# Side-chain replacements in an antibody Fv against an Spx/MgsR family regulator

The target was an Spx/MgsR family transcriptional regulator from Thiotrichaceae: MIILYGISQCDTVRQARQWLDERAIAYTFHDWRQQGLNPVQLRAWVDEWGWENLVNRRSATWRNLPAITREKMDESLALAVMEDQPTLIKRPLLELGSRRLLGFDAAQWTRLFQN

The starting Fv, with heavy chain (HC) and light chain (LC) each numbered sequentially, was: VH: QVQLQESGPGLVKPSETLSLTCTVSGGSISSGYNYLGWIRQPPGKGLEWIGSIRNGRRINYNPSLKSRVTISVDTSKNQFSLKMNSMTAADTAVYYCARRVGDDDDDDDSIDYNFFDYWGQGTLVTVSS VL: QSALTQPPSVSGAPGQRVAISCTGSSADLFLVYGVHWYQQLPRTAPKLLIYGTNKRPSGVPDRFSGSQSGTSASLVITGLQPEDEADYFCQSSDVRARLKVFGTGTKVTVL

In silico complex, binder last:
């Protein structure tokens, strides 16, 4: 089963969906803002990649945080903010069986799906 | 226009369970950016957050009340409810339901602030024997 | 006891400036969402006045303004009007504790 997570309005998410659709790859899309974010699953992603890698520092959500908050961010705060504001999370996130890929990279995905 | 209306008993005996319902009109409570909350205000005193819920997320309760409070949502009736067990005189208050309505626009990268912009009129609940 | 403390009352004459402080027990209360302010007229529900520390919703006069520094936030009313006589509450969130907190409340009296 292939599940793509993200927020439907995000450019990189739209690019990933187009990439999958062009190749007729079947997948389920889960929109974090419309359908919610599972805290147990978020914890598992943080355990896998670390909060520093999961936080999208290019997001407006990150930039709009107070400067002191960005400077003093830790795992506990990052988990709490990502749960409340999914726009802080790097997206898309692709689940492919037991494997997870963070972000869309067409070359990486091409290699993965060809093998 | 969005409106909220609390309904339920105005008088509750000590040790009994309070049950209140908030009926929302002028907008669906199943939208992904809605915060739904219960807040109370003892006579002549300040506001106390009881708990809140966002669709598709966990319910959060005030830790001081968590052991006896349940908040639930019925999207088919566009309602959400408060149940509070073991009422005492200290629980006498005006009970408000409230919501935050989020924007569904292309600028989804902004912080969705967690204020309450729509409030019911409030209903006085008195706990007395 | 609330983690957000406000003075119980402030007063001023029409046209004057009043300020209401909102002091948190820790800086954690101001990390993500800042502070929101509500006006509560007698026997009515609270009304949102300021959000995100310093942002005014449509319809709120610019004589209401907000700021924050460290563990403290402030609501300022300039050009005080008789209709500003109300209770004012700050609100913030401790995102780590998943807790929303209202301040103790401030009664503004117009002399």
């Amino acid at each position: 089963m292939i599940i793509l997570y993200g927020i439907s309005q995000c450019d990189t998410v739209r690019q990933a969906r187009q990439w999958l659709d062009e190749r007729a790859i079947a997948y389920t899309f889960h929109d974090w803002r419309q359908q919610g974010l599972n805290p147990v699953q978020l914890r598992a992603w943080v355990d896998e990649w670390g909060w520093e890698n999961l936080v999208n520092r290019r997001s407006a959500t990150w930039r709009n945080l107070p400067a002191i908050t960005r400077e003093k961010m830790d795992e506990s705060l990052a988990l709490a903010v990502m749960e409340d504001q999914p726009t802080l999370i790097k997206r898309p996130l692709l689940e492919l069986g037991s494997r997870r890929l963070l972000g869309f990279d067409a070359a990486q995905w091409t290699r993965l799906f060809q093998n | 226009q969005v409106q909220l209306q609390e309904s339920g008993p105005g008088l509750v005996k000590p040790s009994e369970t309070l049950s209140l319902t908030c009926t929302v009109s002028g907008g669906s409570i199943s939208s992904g950016y809605n915060y739904l909350g219960w807040i109370r205000q003892p006579p002549g005193k300040g506001l106390e957050w009881i708990g809140s819920i966002r669709n598709g997320r966990r319910i959060n309760y005030n830790p001081s009340l968590k052991s006896r409070v349940t908040i639930s949502v019925d999207t088919s009736k566009n309602q959400f409810s408060l149940k509070m067990n073991s009422m005492t005189a200290a629980d006498t208050a005006v009970y408000y339901c409230a919501r935050r309505v989020g924007d569904d626009d292309d600028d989804d990268d902004s912080i969705d602030y967690n204020f309450f912009d729509y409030w019911g009129q409030g209903t006085l609940v008195t706990v007395s024997s | 006891q609330s983690a957000l403390t406000q003075p119980p009352s402030v007063s001023g004459a029409p046209g004057q400036r009043v300020a209401i402080s909102c002091t948190g027990s820790s800086a954690d209360l101001f990390l993500v969402y800042g502070v929101h302010w509500y006006q509560q007229l007698p026997r009515t529900a609270p009304k949102l006045l300021i959000y995100g520390t310093n942002k005014r919703p449509s319809g709120v006069p610019d004589r209401f303004s907000g700021s924050q520094s460290g563990t403290s936030a402030s609501l300022v009313i300039t050009g005080l009007q008789p209709e500003d006589e109300a209770d004012y509450f700050c609100q913030s969130s401790d995102v780590r504790a998943r807790l929303k907190v209202f301040g103790t409340g401030t009664k503004v009296t117009v002399l």

All structures and outcomes were computed, and none was measured experimentally.

## Trial 1: HC D106L

HC D106L, in CDR-H3, scored about level with the starting design, which remained the baseline. The aspartate had only grazed target Q9, whereas leucine lay against target R33. However, HC Y33 lost its hydrogen bond to that same arginine, so the gain and loss may have canceled.

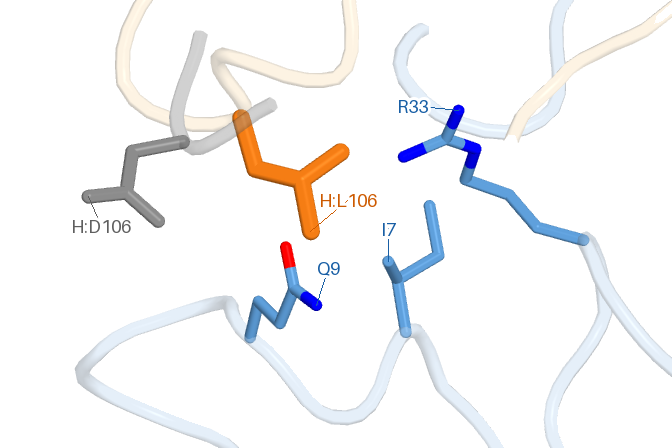
HC D106L near target I7, Q9 and R33, with the old side chain in gray, the new one in orange and target residues in blue. These views use one predicted model apiece and draw its polar contacts as dashes; only those that persist from model to model count as bonds in the text.

## Trial 2: HC unchanged, LC R96N

LC R96N, in CDR-L3, was predicted to impair binding severely and was dropped. Arginine had formed a salt bridge with target D74 and rested against target L77. Asparagine kept the L77 contact and hydrogen-bonded to target S76 and the L77 backbone, but the salt bridge disappeared, as did the bond from HC Y33 to target R33. A short, neutral amide apparently could not substitute for a long cation here.

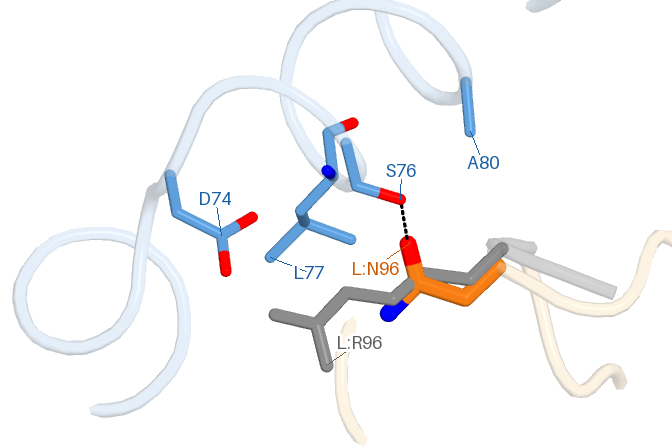
LC R96N with target D74, S76, L77 and A80.

## Trial 3: HC I111R + LC R96Y

HC I111R + LC R96Y underperformed the baseline in silico, and neither replacement was kept. In CDR-H3, isoleucine had nestled against target T61, N64 and L65, while arginine found no lasting partner. The LC tyrosine covered target S76, L77 and A80 but gave up the salt bridge to target D74. Either loss could have contributed.

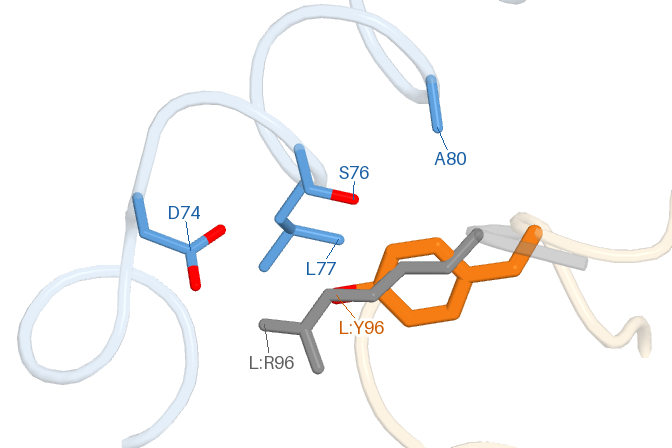
LC R96Y beside target D74, S76, L77 and A80.

## Trial 4: HC D107Y

HC D107Y was predicted to improve binding and became the baseline. This CDR-H3 aspartate had made no persistent contact, but tyrosine reached target I7, Q9 and C10. An aromatic ring offers a broad surface for close packing, which probably turned an idle position into a useful one. Elsewhere, HC R58 gained a salt bridge with target E83, and LC L31 met target I68.

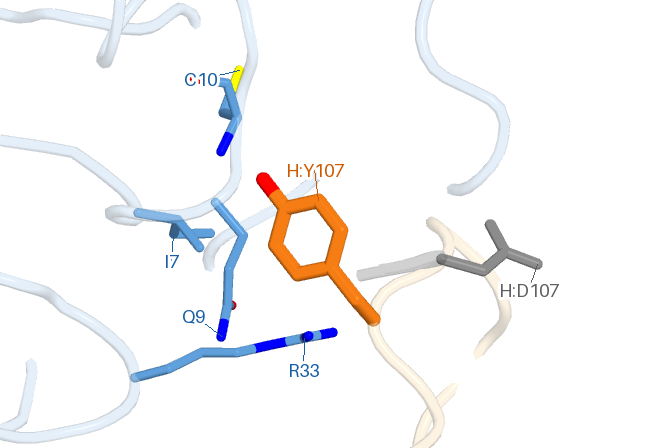
HC D107Y with target I7, Q9, C10 and R33.

## Trial 5: HC D112K

HC D112K scored below the new baseline and was discarded. The aspartate's backbone had hydrogen-bonded to target Q85, whereas lysine leaned on target N64 instead. HC Y107 also lost contact with target I7 and Q9, and HC D109 with target A60. These scattered losses suggested that the charge reversal had disturbed the seating of CDR-H3.

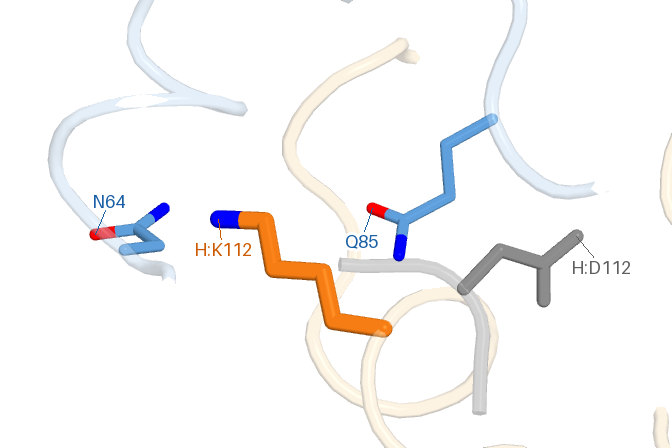
HC D112K near target N64 and Q85.

## Trial 6: HC S110R

HC S110R was computed to be roughly neutral, so the baseline stood. Serine had brushed target N64 and Q85, and arginine extended this faint contact to target T61 and T87. The longer CDR-H3 side chain thus found no firm partner, and a new salt bridge between HC D112 and target R33 brought no net benefit.

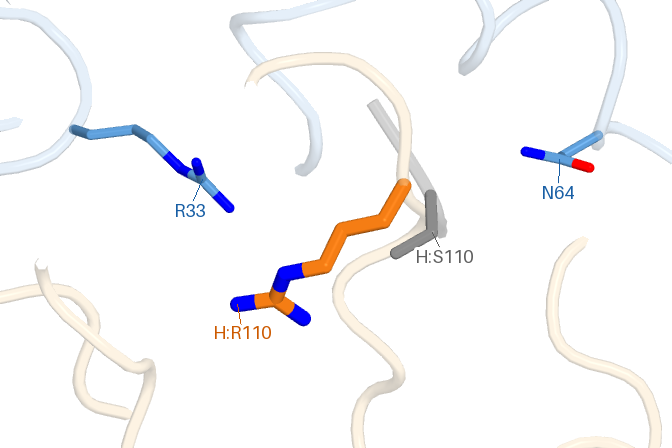
HC S110R with target R33 and N64.

## Trial 7: HC N114R + LC S93Y

HC N114R + LC S93Y outperformed the baseline in silico, and both replacements were carried forward alongside HC D107Y. Neither original residue, in CDR-H3 and CDR-L3 respectively, had engaged the target consistently. Both new ones converged on target D84, arginine through a salt bridge and tyrosine through packing.

The Fv also settled into a different position, with HC R58 exchanging its salt bridge to target E83 for a hydrogen bond to that residue's backbone and contact with target G36. Fuller engagement of D84 plausibly explained the gain, but neither replacement was tested alone.

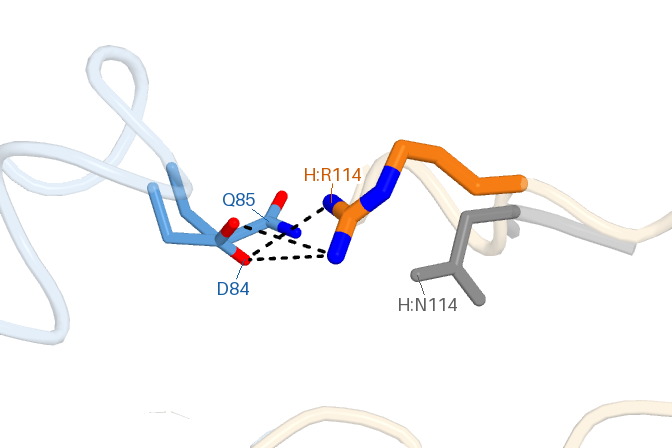
HC N114R near target D84 and Q85, with the old binder superimposed on the new pose.

## Trial 8: HC N55Y

HC N55Y, in CDR-H2, was predicted to destabilize the complex substantially and was rejected. Asparagine had hydrogen-bonded to the backbone of target R33 and sat against target Q34. Tyrosine merely skimmed Q34, and neighboring HC R54 lost its salt bridge and hydrogen bond to target D84. The bulky ring probably could not fit where the compact amide had, and new contacts elsewhere did not compensate.

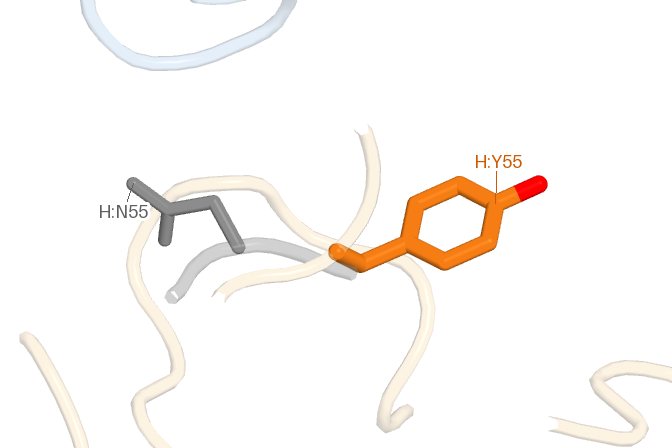
HC N55Y, with the old binder superimposed on the new pose and no target residue close enough to be drawn.

## Trial 9: HC S110T + HC I111L

HC S110T + HC I111L scored far below the baseline, and both were set aside. In the baseline, the serine's backbone had hydrogen-bonded to target T87, but threonine made only glancing contact with target N64. Leucine preserved the isoleucine's contacts with target N64 and L65 while losing target T61, and the Fv moved on the target. Both replacements altered side-chain branching, which may have reshaped the loop, although this trial could not separate their effects.

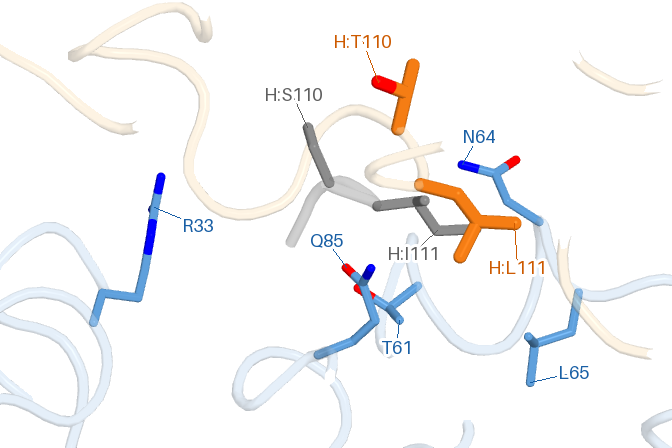
HC S110T + HC I111L with target R33, T61, N64, L65 and Q85.

## Trial 10: HC I111L

HC I111L alone was computed to be strongly unfavorable and was not retained. Leucine again touched target N64 and L65 but missed T61, this time reaching target Q85. Nearby, HC D109 lost its main-chain hydrogen bond with target T61 and its contact with target S59.

Leucine and isoleucine are similar in size and hydrophobicity, so shape was the likely cause. The β-branched isoleucine may have held CDR-H3 against T61. This replacement could have accounted for the preceding result, leaving the effect of HC S110T unknown.

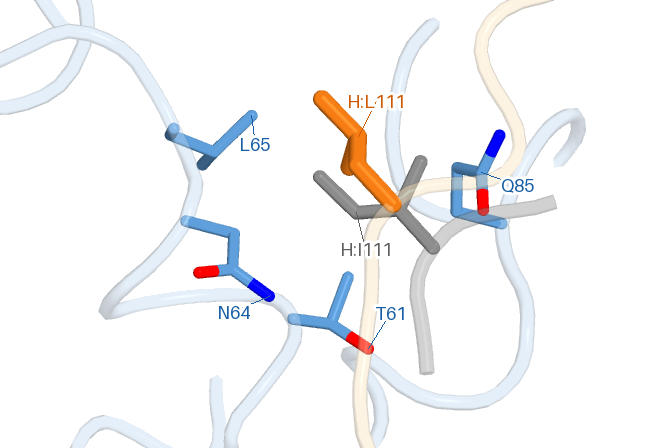
HC I111L beside target T61, N64, L65 and Q85.

## Trial 11: HC D112K + LC R98K

HC D112K + LC R98K underperformed by a wide margin in silico, leaving the baseline unchanged. The LC lysine, in CDR-L3, maintained the arginine's salt bridge with target E83. The HC lysine lost the backbone hydrogen bond to target Q85 and gained no stable contact. The Fv was displaced, and HC D109 lost its hydrogen bonds to target T61. Given trial 5, HC D112K was the likelier cause, though LC R98K could have added to the penalty.

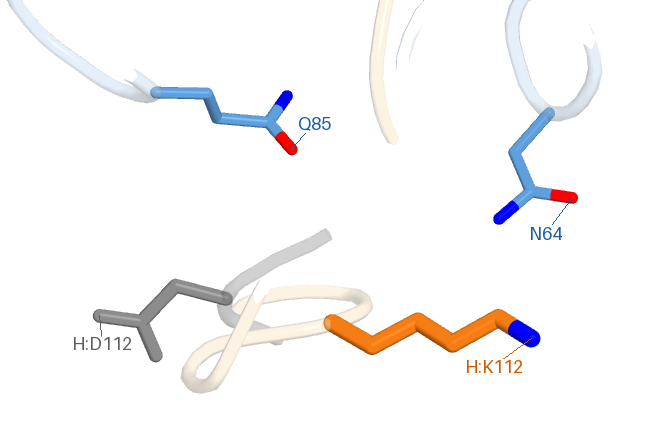
HC D112K with target N64 and Q85.

## Trial 12: HC D106E

HC D106E was predicted to leave binding essentially unchanged and was not adopted. Aspartate had only lightly touched target R33, and the longer glutamate had no regular partner, while HC Y107 gained contact with R33. Together with trial 1, this suggested a peripheral position that tolerated both acidic and hydrophobic side chains.

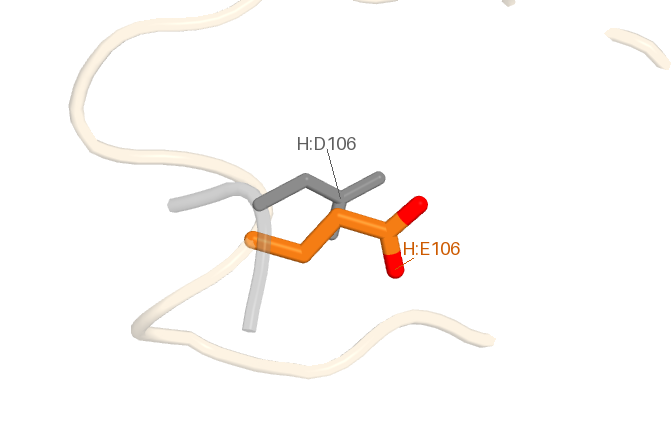
HC D106E, with no target residue near enough to be drawn.

## Trial 13: HC N55Y + LC R98K

HC N55Y + LC R98K was predicted to impair binding markedly, so neither was kept. Lysine again preserved the salt bridge with target E83. Tyrosine lost the asparagine's contacts with target R33 and Q34, and HC R54 again released target D84. The resemblance to trial 8 implicated HC N55Y, while the effect of LC R98K alone remained unresolved.

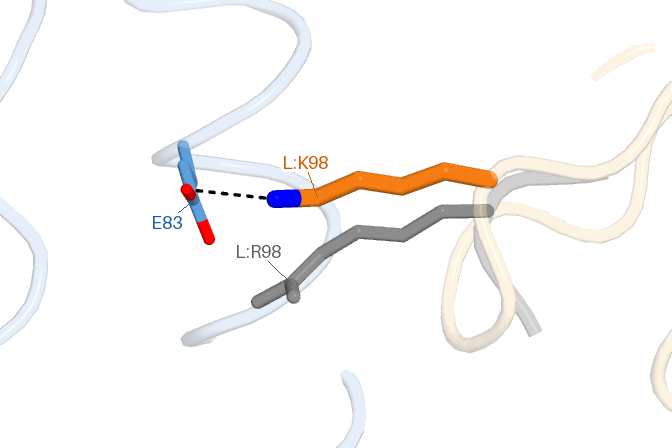
LC R98K beside target E83.

## Trial 14: HC D106E + HC D108S

HC D106E + HC D108S scored on a par with the baseline and did not replace it. Glutamate again stayed unengaged. HC D108 had contacted target C10 and formed a salt bridge with target R91, whereas serine bonded to R91 through its backbone. HC D104 gained a backbone hydrogen bond to target R33, and HC D109 lost one to target T61. The D108 salt bridge therefore seemed dispensable, perhaps because HC D109 also paired with R91.

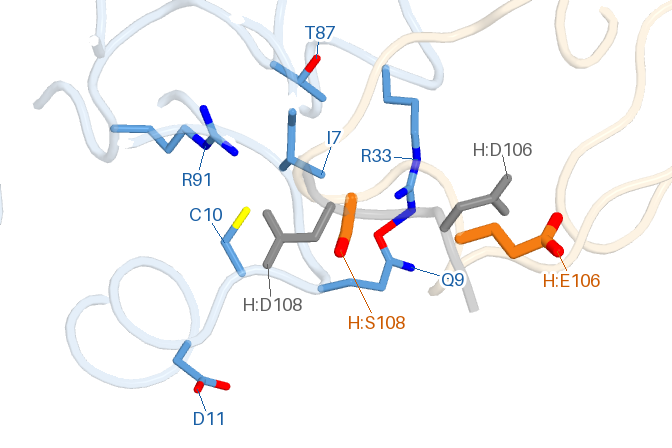
HC D106E + HC D108S with target I7, Q9, C10, D11, R33, T87 and R91.

## The final design and the target's preferences

The best design, from trial 7, carried HC D107Y + HC N114R + LC S93Y and scored above the starting Fv, with a confidently modelled interface: VH: QVQLQESGPGLVKPSETLSLTCTVSGGSISSGYNYLGWIRQPPGKGLEWIGSIRNGRRINYNPSLKSRVTISVDTSKNQFSLKMNSMTAADTAVYYCARRVGDDDDYDDSIDYRFFDYWGQGTLVTVSS VL: QSALTQPPSVSGAPGQRVAISCTGSSADLFLVYGVHWYQQLPRTAPKLLIYGTNKRPSGVPDRFSGSQSGTSASLVITGLQPEDEADYFCQSYDVRARLKVFGTGTKVTVL

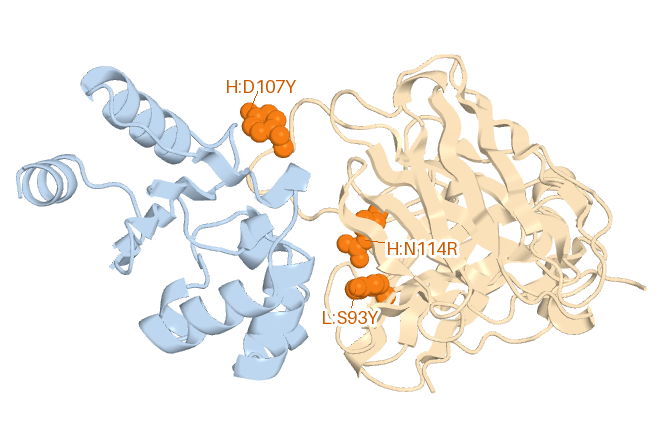
The final complex, with the target in pale blue, the binder in pale orange and side chains differing from the start as orange spheres.

The predictions favored cationic side chains facing the target's acidic patch: HC R54 and HC R114 at target D84, accompanied by LC Y93, and LC R98 at target E83. They also favored arginine at LC 96, although in the final model it contacted target S76 and L77 rather than D74. Nearby, hydrophobic LC L31 and LC V95 covered target L77, A80 and V81.

In CDR-H3, the preferred residues were tyrosine at HC 107 near target Q9, isoleucine at HC 111 against target T61, N64 and L65, and aspartate at HC 112 by target Q85. HC D109, never varied, bonded to target T61 and R91. In CDR-H2, the compact amide of HC N55 suited the backbone of target R33.

HC 106, 108 and 110 tolerated some replacements without predicted gain. The computations argued against tyrosine at HC 55, lysine at HC 112, asparagine at LC 96 and even the conservative leucine at HC 111. Overall, they favored adding contacts at unengaged positions while preserving the shape and charge of residues already seated on the target.